Tuning a nanobody against a Thalassomonas acetyltransferase

The surface this nanobody covered was a patchwork of strands, loops and helices, offering exposed backbone for hydrogen bonds alongside nonpolar side chains. It belonged to a GNAT family N-acetyltransferase from Thalassomonas, possibly one domain of the full protein. Every structure and binding verdict here was computed, not measured.

Target sequence: MLNIRQGSFEEAIAVKAGIPEMHGSETVKDLLARIGSSPYLLLVAEVDGELAGFKLGYETSGAEGTFYSWQGGVLPAYRSGGIAKKLLLAQESQVAELGYKRITVKSMNRYPHMMKMLLSNGYQISGYQEKTSPVDAKISFQKLLIPA

Starting nanobody: QVQLVESGGGSVQAGGSLRLSCAASGQTSNVKIMGWFRQAPGKEREGVAALRRRGSSTYYADSVKGRFTVSLDNAKNTVYLQMNSLKPEDTALYYCAAGNNLLVQRIVADQFRYWGQGTQVTVSA

Co-folded model of the target and the binder:
């Protein structure tokens, strides 16, 4: 049974350690340093009590009402069950209820599945940062949240 | 930077009451959750109670539900913990904590950025 709930940084680190494309070297201190004093939201997904995924974001500094979806991932054994989309929608619902008007996300051409999911769920491309290789280009997405 | 100063600790007989206060000062605009942890000798620090500064969301550990009440005076940036029906098991160093987490469905220490020095509560049989 899938359950999406408030997570801890240690839980996020534990999920990240099981995801090959994510670094396992980040500590709780590293996550806190990046977030700084910004308001943040950390969600985890559980399947039958087992951690399966996480989603972490924070309010954009100097842009009240804008929430940055910083990172997230789903363990390989739990992929294809729509958990990444459910975490995305749960994050949207929570921050919309809290009064945020916009979510922003960054992705890369190397992650086409993530980009397809964002576009299919109402995100629009808002920026493109060139890199030496197109697969490394950073692509910014945004979505306006209702109600405002 | 945020500073938290606890007060109101002391000694009381079982069945008694105490009220802890925690005044927050400094750059508090991004403090969204305030609450209380406690640590007894030889034990891990545990979450006791917390609230979101805006709205009505609160959290209580099962061991204190019905006995402890967390509240906030936004004008004074002060969170309170009213502790009633105290038991010897409540003896601990009580810490005020504050964080920028947007949810209070549970209390985990790694989610709180700012900590007070602690105030001792001793409950005698």
């Amino acid at each position: 049974m899938l359950n999406i709930r408030q997570g801890s940084f240690e839980e996020a680190i534990a999920v990240k350690a099981g995801i090959p494309e994510m670094h396992g070297s980040e500590t709780v201190k590293d996550l806190l340093a990046r977030i700084g004093s910004s308001p943040y939201l950390l969600l985890v997904a559980e399947v039958d009590g087992e951690l399966a995924g996480f989603k972490l974001g924070y309010e954009t500094s100097g842009a009240e009402g804008t929430f940055y979806s910083w990172q997230g991932g789903v363990l390989p054994a739990y992929r294809s069950g729509g958990i990444a989309k459910k975490l995305l929608l749960a994050q949207e619902s929570q921050v919309a209820e809290l009064g945020y008007k916009r979510i922003t996300v960054k992705s890369m051409n190397r992650y086409p599945h993530m980009m397809k999911m964002l576009l299919s769920n109402g995100y629009q491309i808002s920026g493109y940062q060139e890199k030496t290789s197109p697969v490394d280009a950073k692509i910014s997405f945004q979505k306006l949240l209702i109600p405002a | 930077q945020v500073q938290l100063v606890e007060s109101g600790g002391g000694s009381v007989q079982a069945g008694g009451s105490l009220r802890l206060s925690c005044a927050a000062s400094g750059q508090t605009s991004n403090v969204k959750i305030m609450g209380w942890f406690r640590q007894a000798p030889g034990k891990e620090r545990e979450g006791v109670a917390a609230l979101r500064r805006r709205g009505s969301s609160t959290y209580y550990a099962d061991s204190v539900k019905g006995r402890f009440t967390v509240s906030l005076d936004n004008a004074k940036n002060t969170v309170y913990l009213q502790m009633n029906s105290l038991k010897p098991e409540d003896t601990a160093l009580y810490y005020c904590a504050a964080g920028n987490n947007l949810l209070v469905q549970r209390i985990v220490a790694d989610q709180f950025r700012y900590w007070g020095q602690g105030t001792q509560v001793t409950v005698s049989a």

Residues are numbered sequentially along each chain, not by an antibody scheme. Each candidate was built on the best design so far, called the template.

1. Leu102→Pro, Val104→Pro, Asp110→Thr and Tyr114→Asn altered the binder's CDR3 loop. Leu102 had nestled against target Pro39, Tyr40, Leu98 and Tyr100, and Asp110 had hydrogen-bonded to the backbone of target Phe9 and Glu10; the other two only grazed the surface. Set against the template, predicted binding was far inferior. No reliable pose emerged, perhaps partly because proline lacks the amide hydrogen used in backbone pairing.

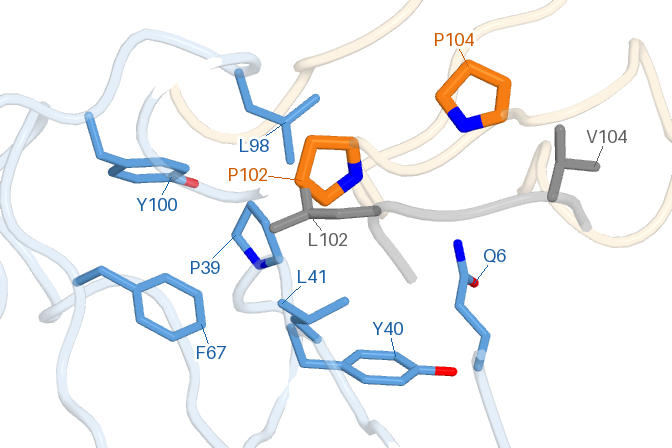
Leu102→Pro and Val104→Pro near target Gln6, Pro39 and Tyr40, with old side chains gray, new ones orange and target residues blue. The close-ups each come from a single predicted structure, whose polar contacts are dashed; the text goes by what most predictions agree on, which may be fewer bonds.

2. Leu103→Pro came with Tyr114→Asn. Leu103 had touched target Gln6 and Leu41, its backbone bonding to Gln6, while Tyr114 brushed target Ser37. In predicted binding, this was a step backward. The binder shifted and neither new residue held a contact, suggesting that proline suited this stretch poorly.

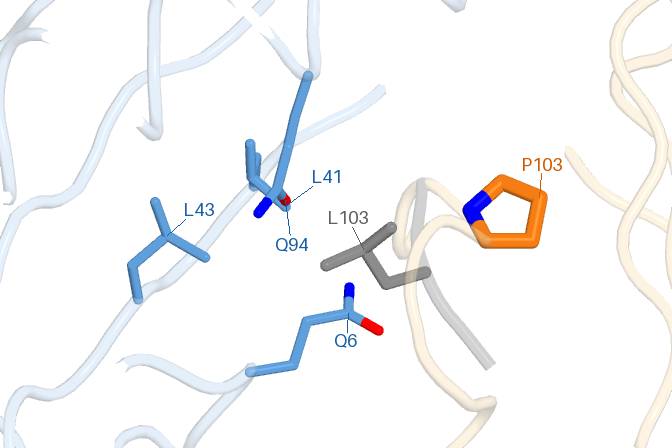
Leu103→Pro beside target Gln6 and Leu41.

3. Lys32→Phe and Leu102→Tyr put aromatic rings at two positions that had rested on target Pro39. Put simply, the binder was predicted to stick far less tightly. Both rings still met Pro39, and Tyr102 hydrogen-bonded to target Tyr100, but contacts elsewhere slipped. The added bulk may have disturbed the fit.

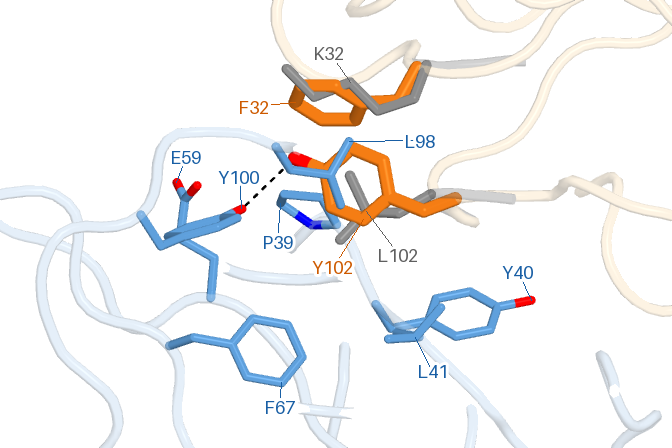
Leu102→Tyr and Lys32→Phe around target Pro39, Leu98 and Tyr100.

4. Leu103→Asn and Arg106→Pro replaced two residues that held target Gln6; Arg106 also formed a salt bridge with target Glu11. Placed in the template, they shifted modelled binding unfavorably. In an altered pose, Asn103 bonded to the backbone of target Gly7 and Leu42, and Pro106 met target Gly7 and Ser8. These gains apparently could not offset the losses, which included binder Asn30's grip.

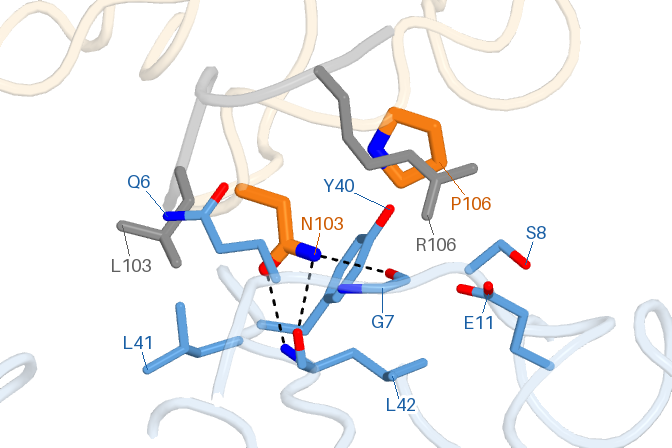
Leu103→Asn and Arg106→Pro near target Gln6, Gly7 and Glu11.

5. Leu102→Glu and Leu103→Ile changed the leucines lying along target Pro39, Tyr40 and Leu41. Afterward, the binder was expected to bind much more loosely. It found no dependable pose, plausibly because a charge is costly in the nonpolar surroundings of position 102.

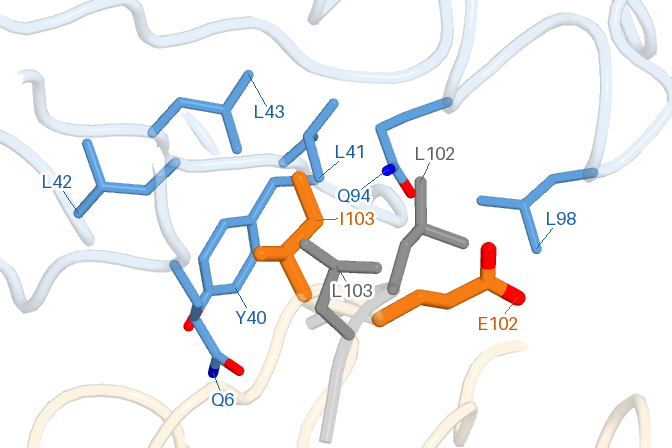
Leu102→Glu and Leu103→Ile, laid onto the template's pose, near target Tyr40, Leu41 and Leu98.

6. Asn100→Asp and Asp110→Thr replaced side chains that bonded to target backbone, the first from Gly36 to Ser38, the second at Phe9 and Glu10. Compared with the template, computed binding was much poorer. The pose was unresolved, though aspartate's inability to donate asparagine's hydrogen bonds may have contributed.

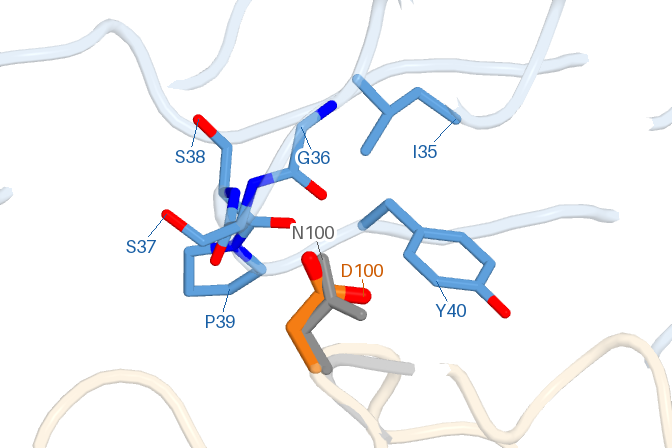
Asn100→Asp, laid onto the template's pose, beside target Gly36, Ser37 and Ser38.

7. Lys32→Arg and Leu103→Ile changed one residue touching target Pro39 and another touching target Gln6 and Leu41. For predicted binding, this was an improvement, and it became the template. Both kept those contacts, and Arg32 added a salt bridge to target Glu59. Binder Arg54 also paired with target Glu64, while binder Arg106 lost its bridge. The new charge pairs may have helped, but neither change was tested alone.

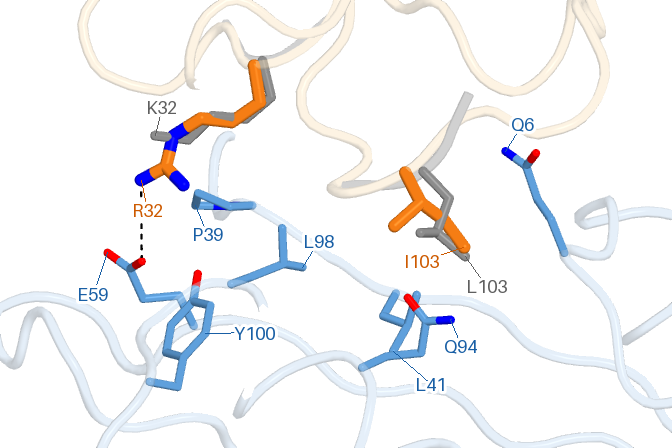
Leu103→Ile and Lys32→Arg with target Gln6, Leu41 and Glu59.

8. Asn101→Lys, Arg106→Lys, Arg113→Asn and Tyr114→Ile came next. Asn101 had leaned on target Tyr40 and Arg113 had bonded to target Gly36's backbone; the others made little or no contact. In short, the binder was predicted to stick about as before, and the template stayed. Lys101 reached target Gly7's backbone, but bonds to target Gly36 and Gln6 disappeared, perhaps cancelling the gain.

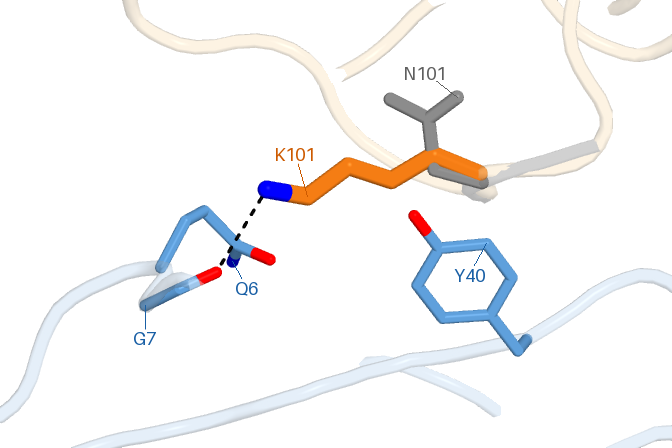
Asn101→Lys near target Gln6, Gly7 and Tyr40.

9. Leu102→Tyr was paired with Gln105→Val. Leu102 now also touched target Phe67, and Gln105 hydrogen-bonded with target Gln6. In the template, the pair moved computed binding sharply for the worse. No convincing pose formed; crowding at 102 and a lost polar side chain at 105 were both possible causes.

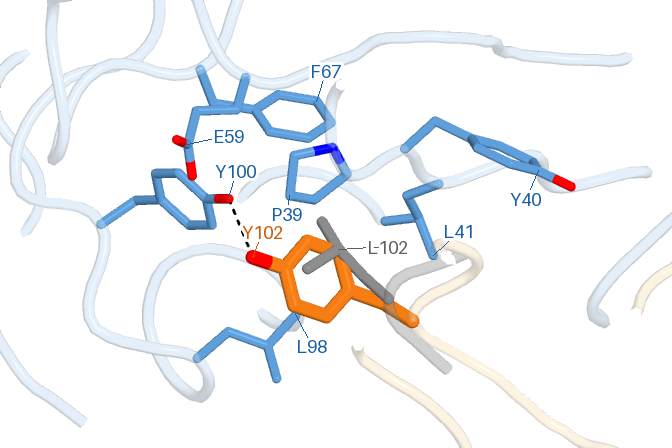
Leu102→Tyr among target Pro39, Phe67, Leu98 and Tyr100.

10. Asn101→Leu and Gln105→Glu changed the residues lying against target Tyr40 and Gln6, respectively. After these changes, the binder was expected to bind tighter, and both were carried forward. Leu101 stayed on Tyr40, Glu105 kept a bond to Gln6's backbone, and binder Val108 and Asp110 regained contacts along target Ser8 to Glu10. Leucine may have suited the aromatic ring better, though its share of the gain was unclear.

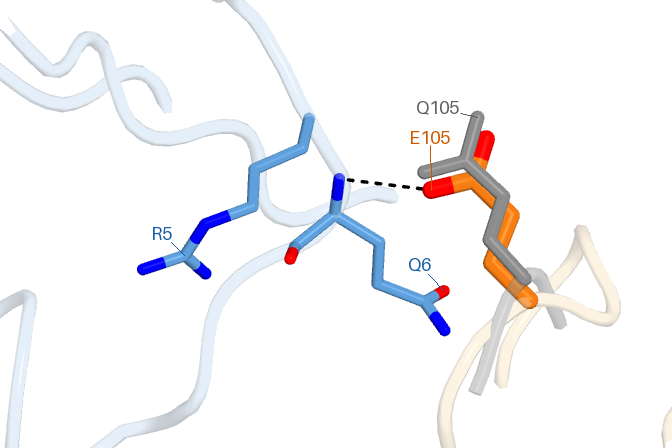
Gln105→Glu beside target Arg5 and Gln6.

11. Asn30→Ile, Leu102→Gly, Asp110→Asn and Arg113→Lys arrived together. Leu102 had covered the nonpolar patch, while the others bonded to target backbone at Ser37, Phe9, Glu10 and Gly36. Against the template, modelled binding was far inferior. There was no trustworthy pose, and glycine would presumably have left the patch bare.

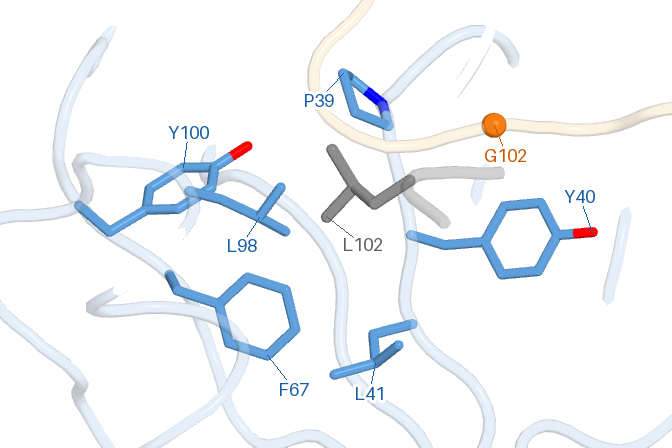
Leu102→Gly near target Pro39, Tyr40 and Leu98.

12. Arg32→Tyr and Asp110→Glu replaced the partners of target Glu59 and of the target backbone at Phe9 and Glu10. In terms of predicted binding, this was a large step backward. Tyr32 touched target Pro39 without the salt bridge, and Glu110 lost the backbone bonds while staying near negatively charged Glu10. Its extra length probably spoiled the bonding geometry without relieving the repulsion.

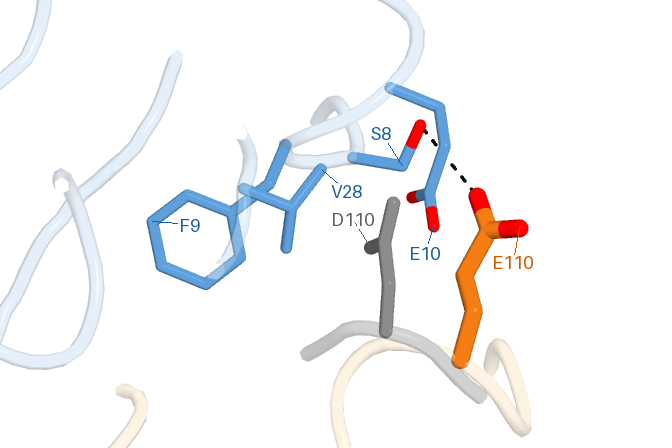
Asp110→Glu beside target Ser8, Phe9 and Glu10.

13. This candidate combined Ile103→Val, Asp110→Tyr, Gln111→Tyr and Arg113→His. Ile103 had touched target Gln6 and Leu41; the others bonded to target backbone, Gln111 at Gly7. Simply put, the predicted grip was much weaker. Tyr110 still bonded to target Phe9 and Glu10, but Val103 lost Gln6, Tyr111 traded its hydrogen bonds for contact with Gln6, and His113 released target Gly36. These losses likely added up.

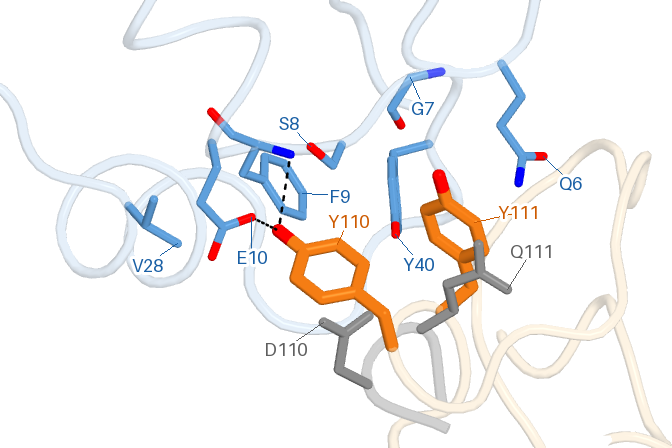
Asp110→Tyr and Gln111→Tyr near target Gln6, Phe9 and Glu10, with the old binder laid onto the new pose.

14. Arg32→Lys, Ser56→Gly, Asn100→Thr and Arg106→His followed. Arg32 had paired with target Glu59 and Asn100 had lined the target from Gly36 to Tyr40; Ser56 had no stable contact, and Arg106 skimmed target Gln6. Placed in the template, the set shifted predicted binding favorably and was kept. Thr100 retained bonds to the backbone of target Ser38 and Tyr40, and binder Arg113 gained one to target Leu32. With the Glu59 bridge gone, the contacts did not readily explain the gain.

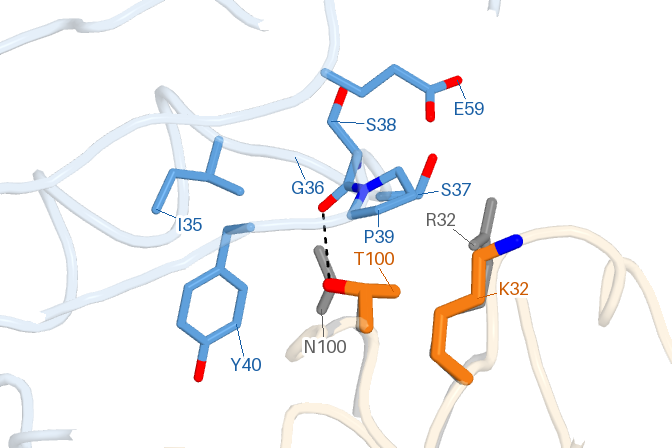
Asn100→Thr and Arg32→Lys near target Ser38, Pro39 and Glu59.

15. Leu102→Ile and Tyr114→Lys changed the residue on the nonpolar patch and one grazing target Ser37. Afterward, the binder was expected to hold far more loosely. No reliable pose remained, hinting that shape mattered at 102 as well as hydrophobicity, although the lysine could have shared the blame.

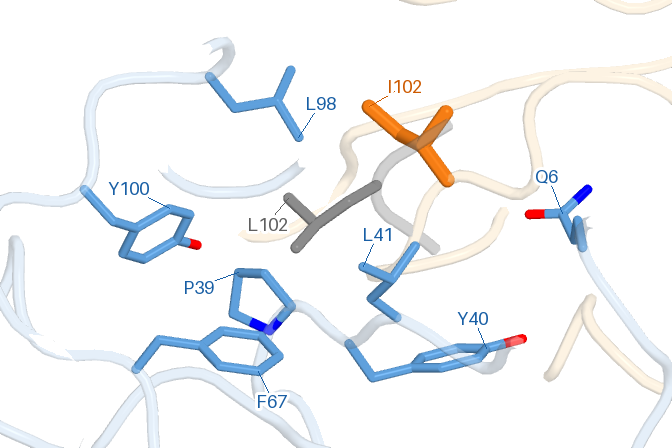
Leu102→Ile, laid onto the template's pose, among target Pro39, Tyr40 and Leu98.

16. Asn30→Ser and Asp110→Glu altered side chains bonded to target backbone at Ser37 and at Phe9 and Glu10. Set beside the template, this candidate's computed binding was much worse. Its pose was uncertain; both sets of bonds may have depended on side-chain length.

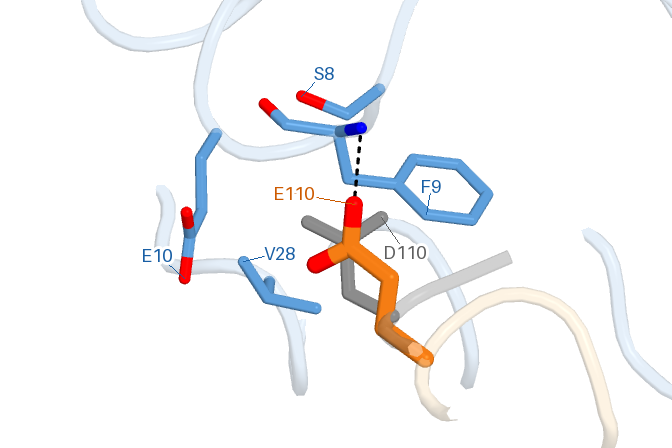
Asp110→Glu with target Ser8, Phe9, Glu10 and Val28.

17. Asn30→Val and Asp110→Tyr replaced those same backbone partners, while Arg52→Leu and Val104→His changed residues brushing target Leu98 and Gln6. For predicted binding, this was a major setback. No credible pose appeared, possibly because the hydrogen bonds from positions 30 and 110 were disturbed.

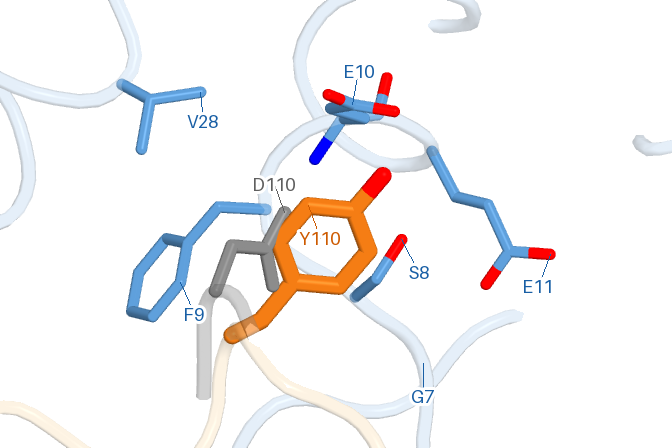
Asp110→Tyr, laid onto the template's pose, near target Ser8, Phe9 and Glu10.

Candidate 14 was the best overall, with a confidently modelled interface and far better predicted binding than the start. It carried Ser56→Gly, Asn100→Thr, Asn101→Leu, Leu103→Ile, Gln105→Glu and Arg106→His, with position 32 back at lysine.

Final nanobody: QVQLVESGGGSVQAGGSLRLSCAASGQTSNVKIMGWFRQAPGKEREGVAALRRRGGSTYYADSVKGRFTVSLDNAKNTVYLQMNSLKPEDTALYYCAAGTLLIVEHIVADQFRYWGQGTQVTVSA

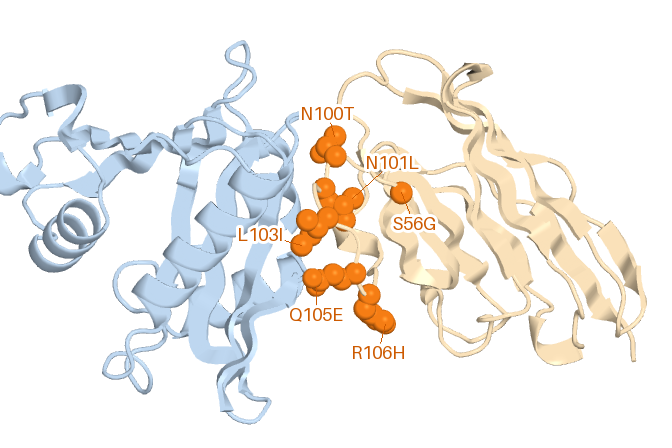
The final complex, with the target pale blue, the binder pale orange and side chains that differ from the start as orange spheres.

The predictions favored a CDR3 that paired its backbone with target Tyr40 and kept two residues: Leu102 against target Pro39, Leu98 and Tyr100, and Asp110 on the backbone of target Phe9 and Glu10. Every candidate that replaced either fared far worse, even with isoleucine or glutamate, although other changes always came along.

Around them, the favored binder had small, polar Thr100 by target Ser38, nonpolar Leu101 and Ile103 on target Tyr40 and Leu41, and lysine or arginine at 32 beside target Pro39. Its Asn30, Glu105, Gln111 and Arg113 supplied further hydrogen bonds to target backbone, while the salt bridge to target Glu59 was dispensable. Judging from combined changes, the predictions discouraged prolines in the contacting part of CDR3, aromatic rings at binder position 32 and aspartate at binder position 100.